# Edits to a minibinder against a phage tail protein

Target, a phage tail protein: MNCSENYYELIGSIEAYPDDAVTFSRPFNIEKKSDKPDFSVSGDRKISIQMKPKSGSLKESAETSVAGDSYEVTVSWEVEMVTQETYLQLETLKNSTNHLIVRTFGDGEMFVRAVSDGYEFQYEEDDGVISCTLTIRNVTGAQRVV

Starting binder: SESEKSRRFLEEAIYVSKNYYRNNIAPGKPSEKRRQLLIMLLRYGIEKLEDMPEFEELVQEGREVIEMLQQ

A model of the two together, with the target as the first chain:
């Protein structure tokens, strides 16, 4: 059993796309690391995640076995300016399954595909700051998009 | 516009609350804190639109969702 980890601290933005609002135009090609996500979003359902600057990170853990690869991608961020719009966004993330596009400050762009039984979002508020953790378990990991 | 932002807010709050309800209809009550948060968000959205006739149907939908959550 082999395990590996990738870790990114320079997340510039996170966009979320509810699964019930997307239509993929072609099968996702897991063998092509630079494959651009090719889907459409019904309505204006894209979620631009509210994030305290420099608080975002992405960690990917990979496990290789004879059955194939599996991945756990954890995206974390903080929120400081808490409003009703903040809580609505957090509850949307908790009550729907969302695909992610994660962008680093250095031109990196990663797509993380979600399925409902591998998707978990938690948030906790402490001392005026909300700490957010979104975990996606899948077979493709965080795929770099070029 | 401010009214378009308010419309989108209430529509989203309705969507989220219906998803919550569907996912938490097992025996026993959903978390009281989570339920009250959703009701607060719905009331906030309704308050922004309730005096505007063009949103009367949406406001009524929001009120019905609050009743659903209070069962």
């Amino acid at each position: 059993m082999n395990c590996s980890e990738n870790y990114y601290e320079l997340i510039g933005s996170i966009e979320a796309y509810p699964d019930d609002a997307v239509t993929f135009s072609r099968p996702f090609n897991i063998e092509k690391k630079s494959d651009k996500p090719d889907f459409s979003v019904s309505g204006d359902r894209k979620i631009s995640i509210q994030m305290k600057p420099k608080s975002g990170s992405l960690k990917e853990s990979a496990e290789t076995s004879v059955a194939g690869d599996s991945y756990e991608v954890t995206v974390s961020w903080e929120v400081e300016m808490v409003t009703q719009e903040t809580y609505l966004q957090l509850e949307t993330l908790k009550n729907s399954t969302n695909h992610l596009i994660v962008r680093t400050f250095g031109d990196g762009e990663m797509f993380v595909r979600a399925v409902s039984d591998g998707y978990e979002f938690q948030y906790e508020e402490d001392d005026g700051v909300i700490s957010c953790t979104l975990t996606i378990r899948n077979v493709t990991g965080a795929q770099r998009v070029v | 516009s401010e009214s378009e932002k308010s419309r989108r807010f209430l529509e989203e709050a309705i969507y989220v609350s219906k998803n919550y309800y569907r996912n938490n209809i097992a025996p026993g009550k959903p978390s009281e804190k989570r339920r009250q948060l959703l009701i607060m968000l719905l009331r906030y959205g309704i308050e922004k639109l309730e005096d505007m006739p063009e949103f009367e149907e949406l406001v009524q939908e929001g009120r019905e969702v609050i009743e659903m959550l209070q069962q």

All structures, and every gain or loss in binding, were predicted by computation and were not checked by experiment.

Variant 1. E2Q/E11S/P27A altered two residues in the binder's first helix and one in a loop, none in steady contact with the target. By the score, the variant was superior to the starting design, and it became the baseline. The new residues made no steady contacts either, although binder R34 gained a hydrogen bond to target N95. The contacts do not explain how the edits helped, and none can be credited individually.

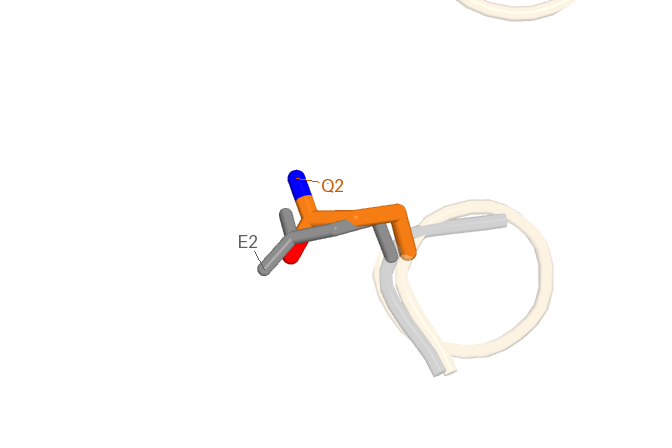
E2Q, with no target residue near enough to draw; in the close-ups, old side chains are gray, new ones orange and target residues blue. Throughout, dashed lines are the polar contacts of just the one model drawn; the description keeps to bonds found in a majority of the models.

Variant 2. R8L/Y15W/N19D changed three residues in helix 1. R8 had formed a salt bridge with target D44, Y15 had hydrogen-bonded to target D20 and R45, and N19 had hydrogen-bonded to the backbone of target N95. The result was far inferior by the score. L8 had no steady contact, W15 lay against target N95 and S96, and D19 only packed against N95. Binder Y20 and L38 also lost their packing. Losing several polar links at once probably contributed.

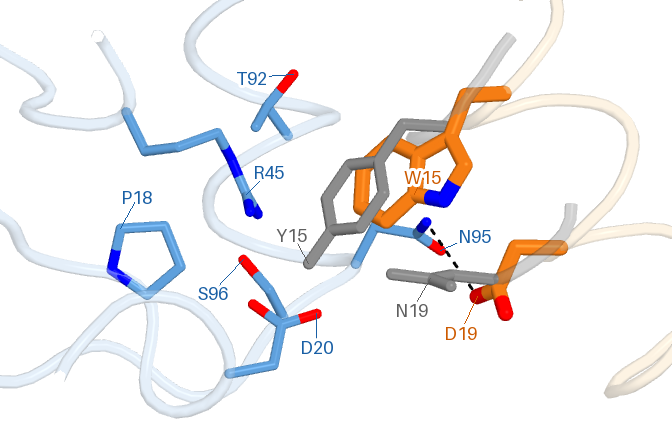
Y15W and N19D with target P18, D20, R45, T92, N95 and S96.

Variant 3. Y15E/M40H/L41T replaced the hydrogen-bonding Y15 and two residues of helix 2. M40 had only grazed target Q84, whereas L41 had nestled against Q84, Y87 and L88. This variant was far inferior to the baseline and could not be placed reliably on the target. Threonine may have been too small and polar for the leucine's site, and E15 may have been repelled by target D20.

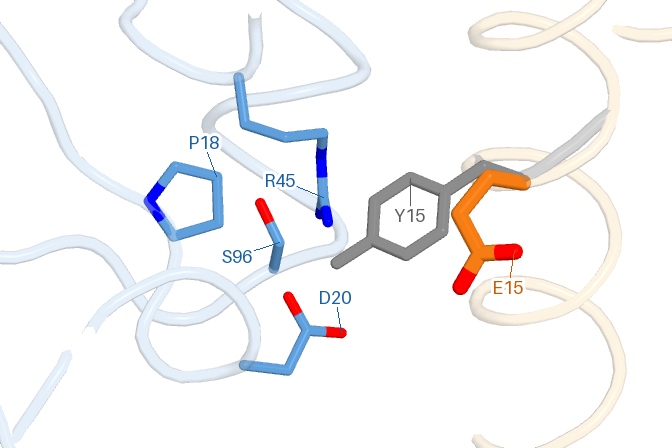
Y15E, overlaid on the baseline's pose, with target P18, D20, R45 and S96.

Variant 4. F9I/N19H/L41Y changed F9 in helix 1, which had rested on target Q84, E85 and L88, along with N19 and L41, the partners of target N95 and of the Q84, Y87 and L88 patch. The score rated it far inferior, and its binding mode was uncertain. F9 and L41 had both covered target L88, so shrinking one while enlarging the other may have spoiled their joint fit.

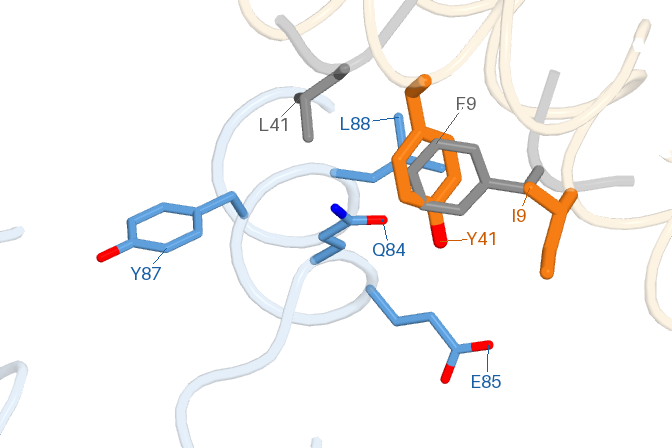
L41Y and F9I with target Q84, E85, Y87 and L88.

Variant 5. A13F/N19Y/R34H replaced A13, which had just brushed target L88, and both hydrogen-bond partners of target N95. One of these, R34 in helix 2, had also formed a salt bridge with target E91 while lying near the like-charged K94. The combination proved far inferior by the score, with no dependable model of the complex. Phenylalanine may have been too bulky for the alanine's space, though the other edits could also have been responsible.

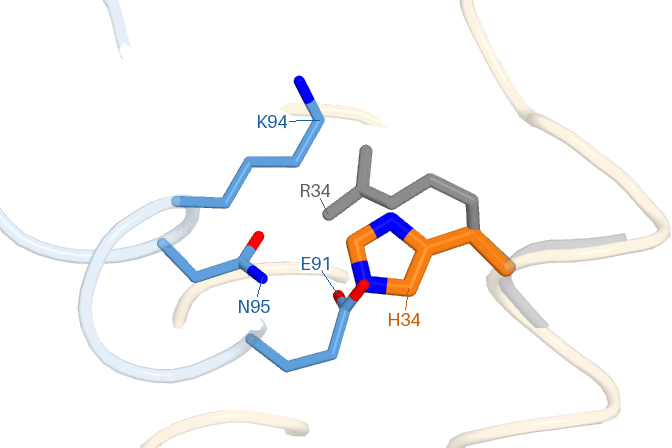
R34H, overlaid on the baseline's pose, with target E91, K94 and N95.

Variant 6. Y20Q removed an aromatic ring in helix 1 that had packed against target N95. Alone, it made the design far inferior by the score. Q20 scarcely reached N95. Binder R34 gained packing against target E91, but R8 and Y15 lost some of their contacts with target D44, D20 and R45. The ring probably supplied a broad, rigid surface that helped seat the helix, which a flexible glutamine could not do.

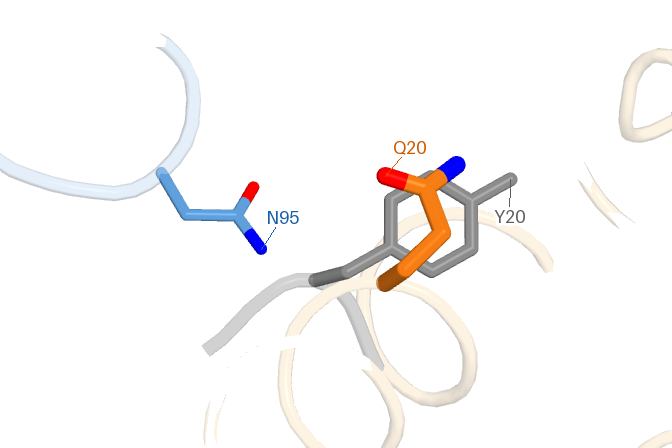
Y20Q with target N95.

Variant 7. E12R/L37K/L41Y changed E12 in helix 1, which had touched target L88 and hydrogen-bonded to T92, and two leucines in helix 2. L37 had lain against target Y87 and E91, and L41 against Q84, Y87 and L88. By the score the variant was far inferior, and no trustworthy pose emerged. Arginine could not accept a hydrogen bond as glutamate can, and lysine brought charge to a nonpolar contact; either may have hurt, as may the larger Y41.

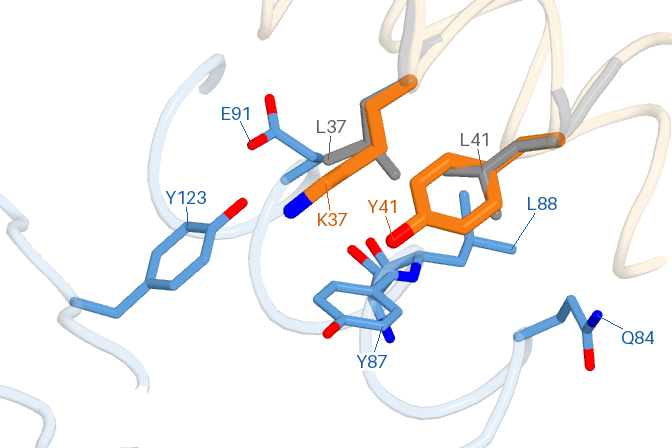
L41Y and L37K, overlaid on the baseline's pose, with target Q84, Y87, L88, E91 and Y123.

Variant 8. E12G/Y15V/L41F replaced the hydrogen-bond partner of target T92, the partner of target D20 and R45, and the leucine beside target Y87 and L88. This design was also far inferior to the baseline, and its position on the target was unresolved. Glycine and valine have no side-chain hydrogen-bonding groups, and glycine tends to destabilize helices. With those changes present, the effect of phenylalanine at 41 could not be judged.

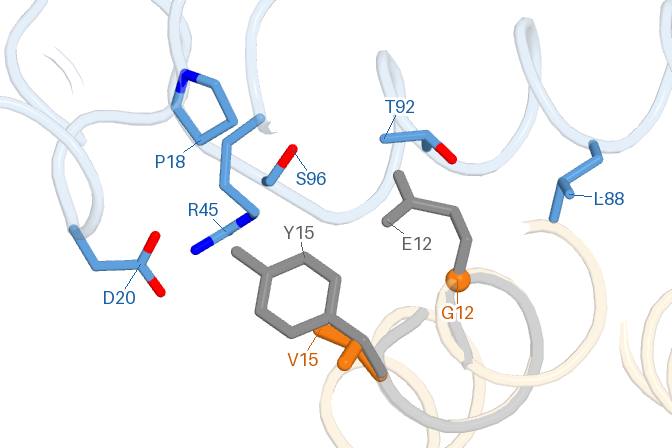
Y15V and E12G, overlaid on the baseline's pose, with target P18, D20, R45, L88, T92 and S96.

Variant 9. R34E reversed the charge of a helix 2 residue that had salt-bridged to target E91, packed against K94 and hydrogen-bonded to N95. The variant was superior by the score and became the baseline, carrying E2Q/E11S/P27A with it. E34 formed a salt bridge with K94, packed against both E91 and K94, and kept a hydrogen bond to N95. Either charge had one attractive and one repulsive neighbor here, so the gain probably came from a better geometric fit when pairing with the lysine.

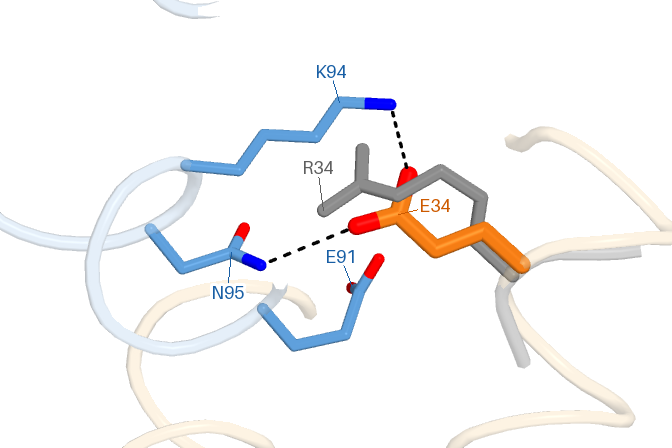
R34E with target E91, K94 and N95.

Variant 10. V16R replaced a small hydrophobic residue in helix 1 that had sat against target E91, T92 and N95. The score placed it far inferior to the baseline, and the complex could not be modelled with confidence. Although E91 offered an opposite charge, a long arginine probably did not fit where the two helices met so closely.

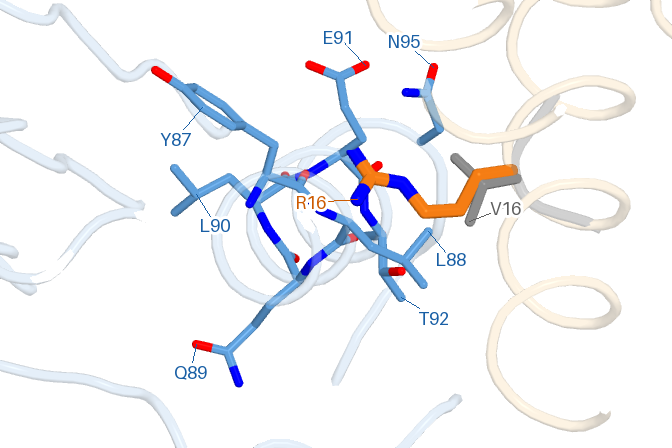
V16R, overlaid on the baseline's pose, with the target stretch from Y87 to T92 and N95.

Variant 11. E12A/N19D/L38M changed the residues hydrogen-bonded to target T92 and to the N95 backbone, plus L38 in helix 2, which had packed against target E91. The outcome was far inferior by the score. M38 preserved that packing, but A12 and D19 made only glancing contact with L88 and N95, respectively, and both hydrogen bonds disappeared. The shortened side chain at 12 and the new charge at 19 were plausible causes, though neither was tested alone.

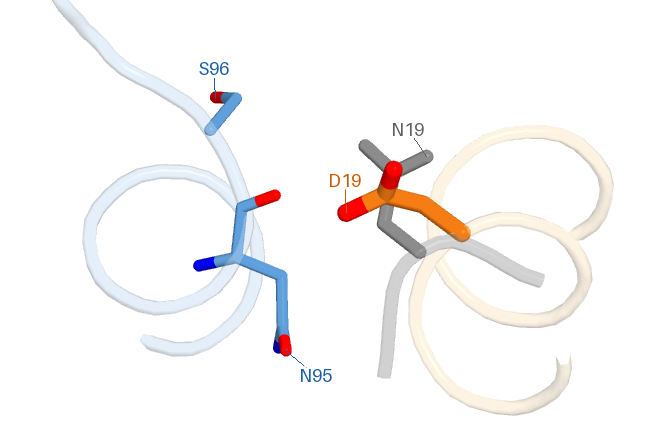
N19D with target N95 and S96.

Variant 12. L41H changed only the leucine lying against target Q84, Y87 and L88. By the score it was far inferior, with no reliable binding mode. This isolated an effect that the earlier combinations had left ambiguous. A flat, polar histidine probably could not replace the close hydrophobic packing of leucine against Y87 and L88.

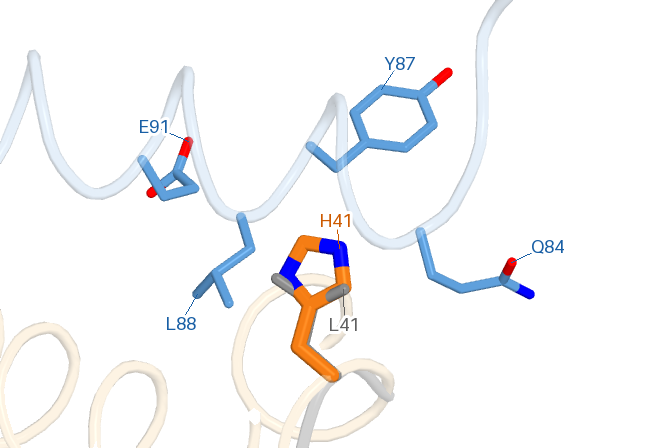
L41H, overlaid on the baseline's pose, with target Q84, Y87, L88 and E91.

Variant 13. V16N put a polar residue of similar size in place of the valine touching target E91, T92 and N95. It came out far inferior by the score. N16 packed against T92 and hydrogen-bonded to it, but lost the contacts with E91 and N95. One new hydrogen bond apparently did not repay the lost packing. Together with V16R, this suggested a need for a compact nonpolar side chain, even among polar target residues.

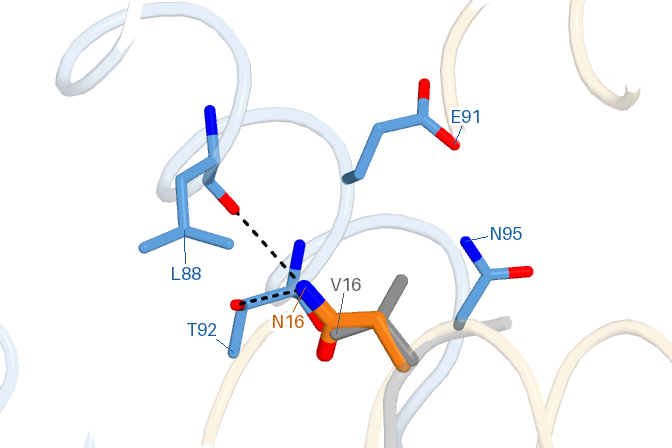
V16N with target L88, E91, T92 and N95.

Variant 14. V16Y/L38V/Y44Q altered two residues that had packed against target E91, along with binder Y44 in helix 2, which had leaned on target Q84. The variant was far inferior to the baseline and had no well-defined pose. Tyrosine may have crowded the valine's site, while the smaller side chains at 38 and 44 may have left gaps.

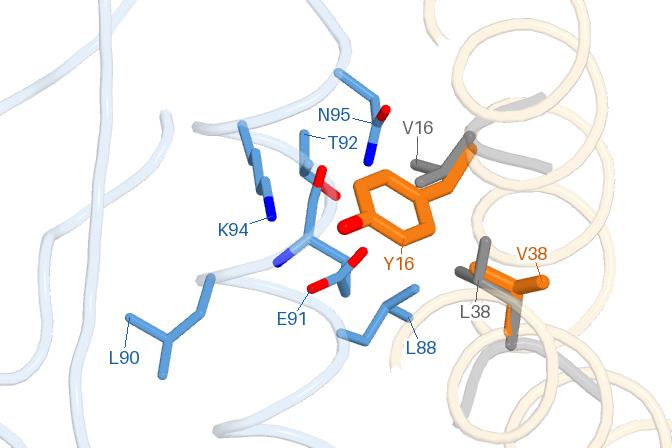
V16Y and L38V, overlaid on the baseline's pose, with target L88, L90, E91, T92, K94 and N95.

Variant 15. F9Q/L37M/L38F replaced the ring covering target Q84, E85 and L88, and the two leucines beside target E91, of which L37 also touched Y87. Far inferior by the score, this variant could not be positioned with any certainty. Glutamine probably gave poorer hydrophobic cover to L88, but the reshaped side chains on helix 2 may have mattered as much.

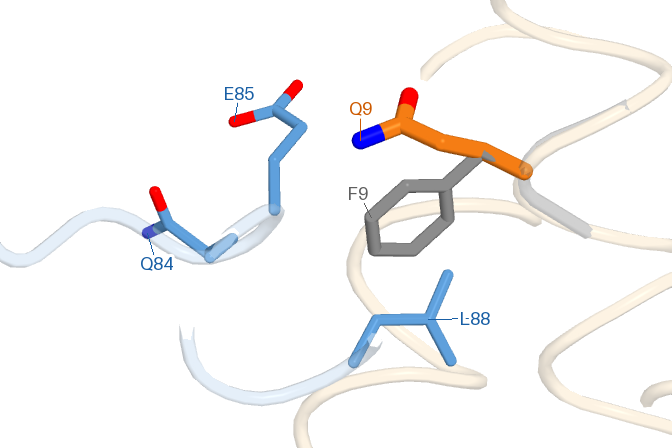
F9Q, overlaid on the baseline's pose, with target Q84, E85 and L88.

Variant 16. E34D shortened by one carbon the side chain that had salt-bridged to target K94, packed against E91 and K94, and hydrogen-bonded to N95. The score rated it inferior to the baseline. D34 kept its salt bridge and packing with K94 and remained near the like-charged E91, but lost the E91 packing and the N95 hydrogen bond. Glutamate's reach therefore seemed to matter as well as its charge.

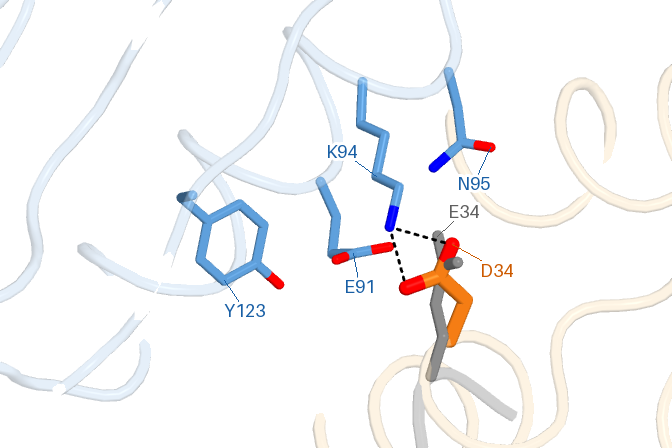
E34D with target E91, K94, N95 and Y123.

Variant 17. N19H/L41Q/Y44S replaced the partner of the target N95 backbone and two helix 2 residues that had touched target Q84, with L41 also meeting Y87 and L88. It was far inferior by the score, and the model gave no dependable placement. A polar residue at 41 probably hurt, as histidine had, and serine would have offered much less surface than tyrosine.

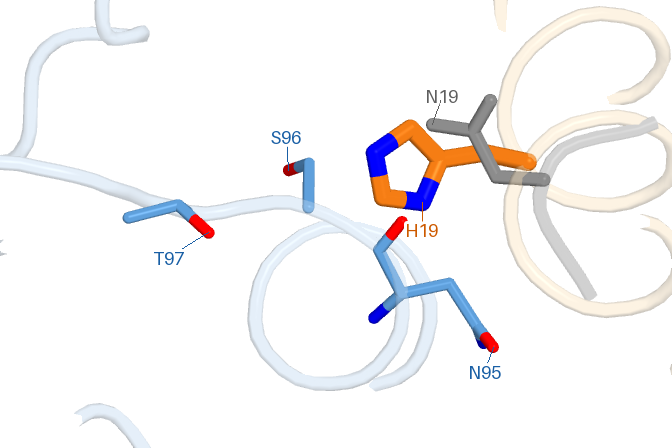
N19H, overlaid on the baseline's pose, with target N95, S96 and T97.

Variant 18. N19I exchanged the asparagine that had packed against target N95 and hydrogen-bonded to its backbone for a hydrophobic residue. The variant was about level with the baseline by the score, and the baseline was kept. I19 lost the hydrogen bond but still packed against N95. That bond thus appeared dispensable, perhaps because nonpolar contact compensated, and its loss alone was unlikely to explain the earlier combinations that changed N19.

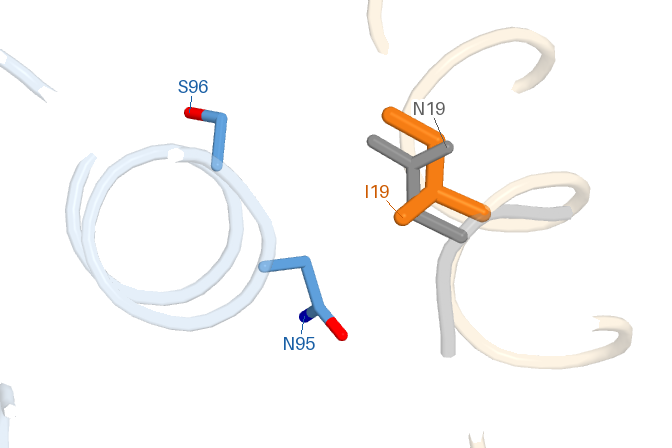
N19I with target N95 and S96.

The best design was variant 9, carrying E2Q/E11S/P27A/R34E. It was far superior to the starting design by the score, and its interface was predicted with confidence.

Final binder: SQSEKSRRFLSEAIYVSKNYYRNNIAAGKPSEKERQLLIMLLRYGIEKLEDMPEFEELVQEGREVIEMLQQ

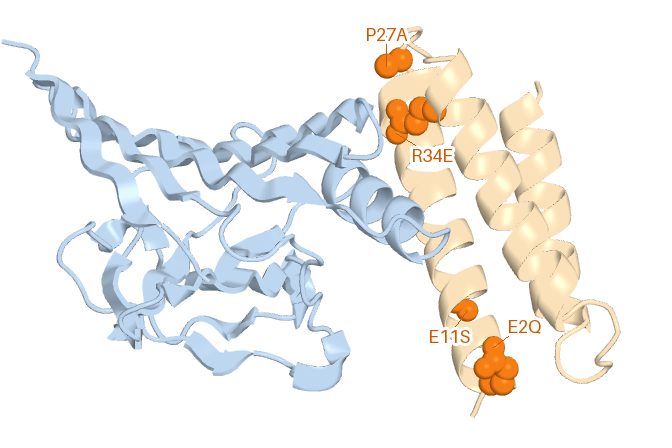
The final complex, with the target pale blue, the binder pale orange and the side chains that differ from the start as orange spheres.

The predictions favored two binder helices packed closely against the target's surface from Q84 to N95. Single edits gave the clearest guidance: a compact nonpolar V16 against target E91, T92 and N95, an aromatic Y20 against N95, and a hydrophobic L41 against Q84, Y87 and L88. At binder position 34, glutamate was preferred to both arginine and aspartate, pairing with target K94 while still reaching N95. Position 19 accepted either asparagine or isoleucine.

Binder F9 over target L88, E12 hydrogen-bonded to T92, L37 and L38 beside E91, and Y44 on Q84 completed the interface. The predictions favored keeping them, with less certainty because they were changed only in combinations. The early contacts of binder R8 and Y15 were not among those of the final interface. The changes to avoid, according to the predictions, were polar or charged residues at 16, a polar residue at 41, loss of the ring at 20, a shorter acid at 34, and replacing several contact residues at once.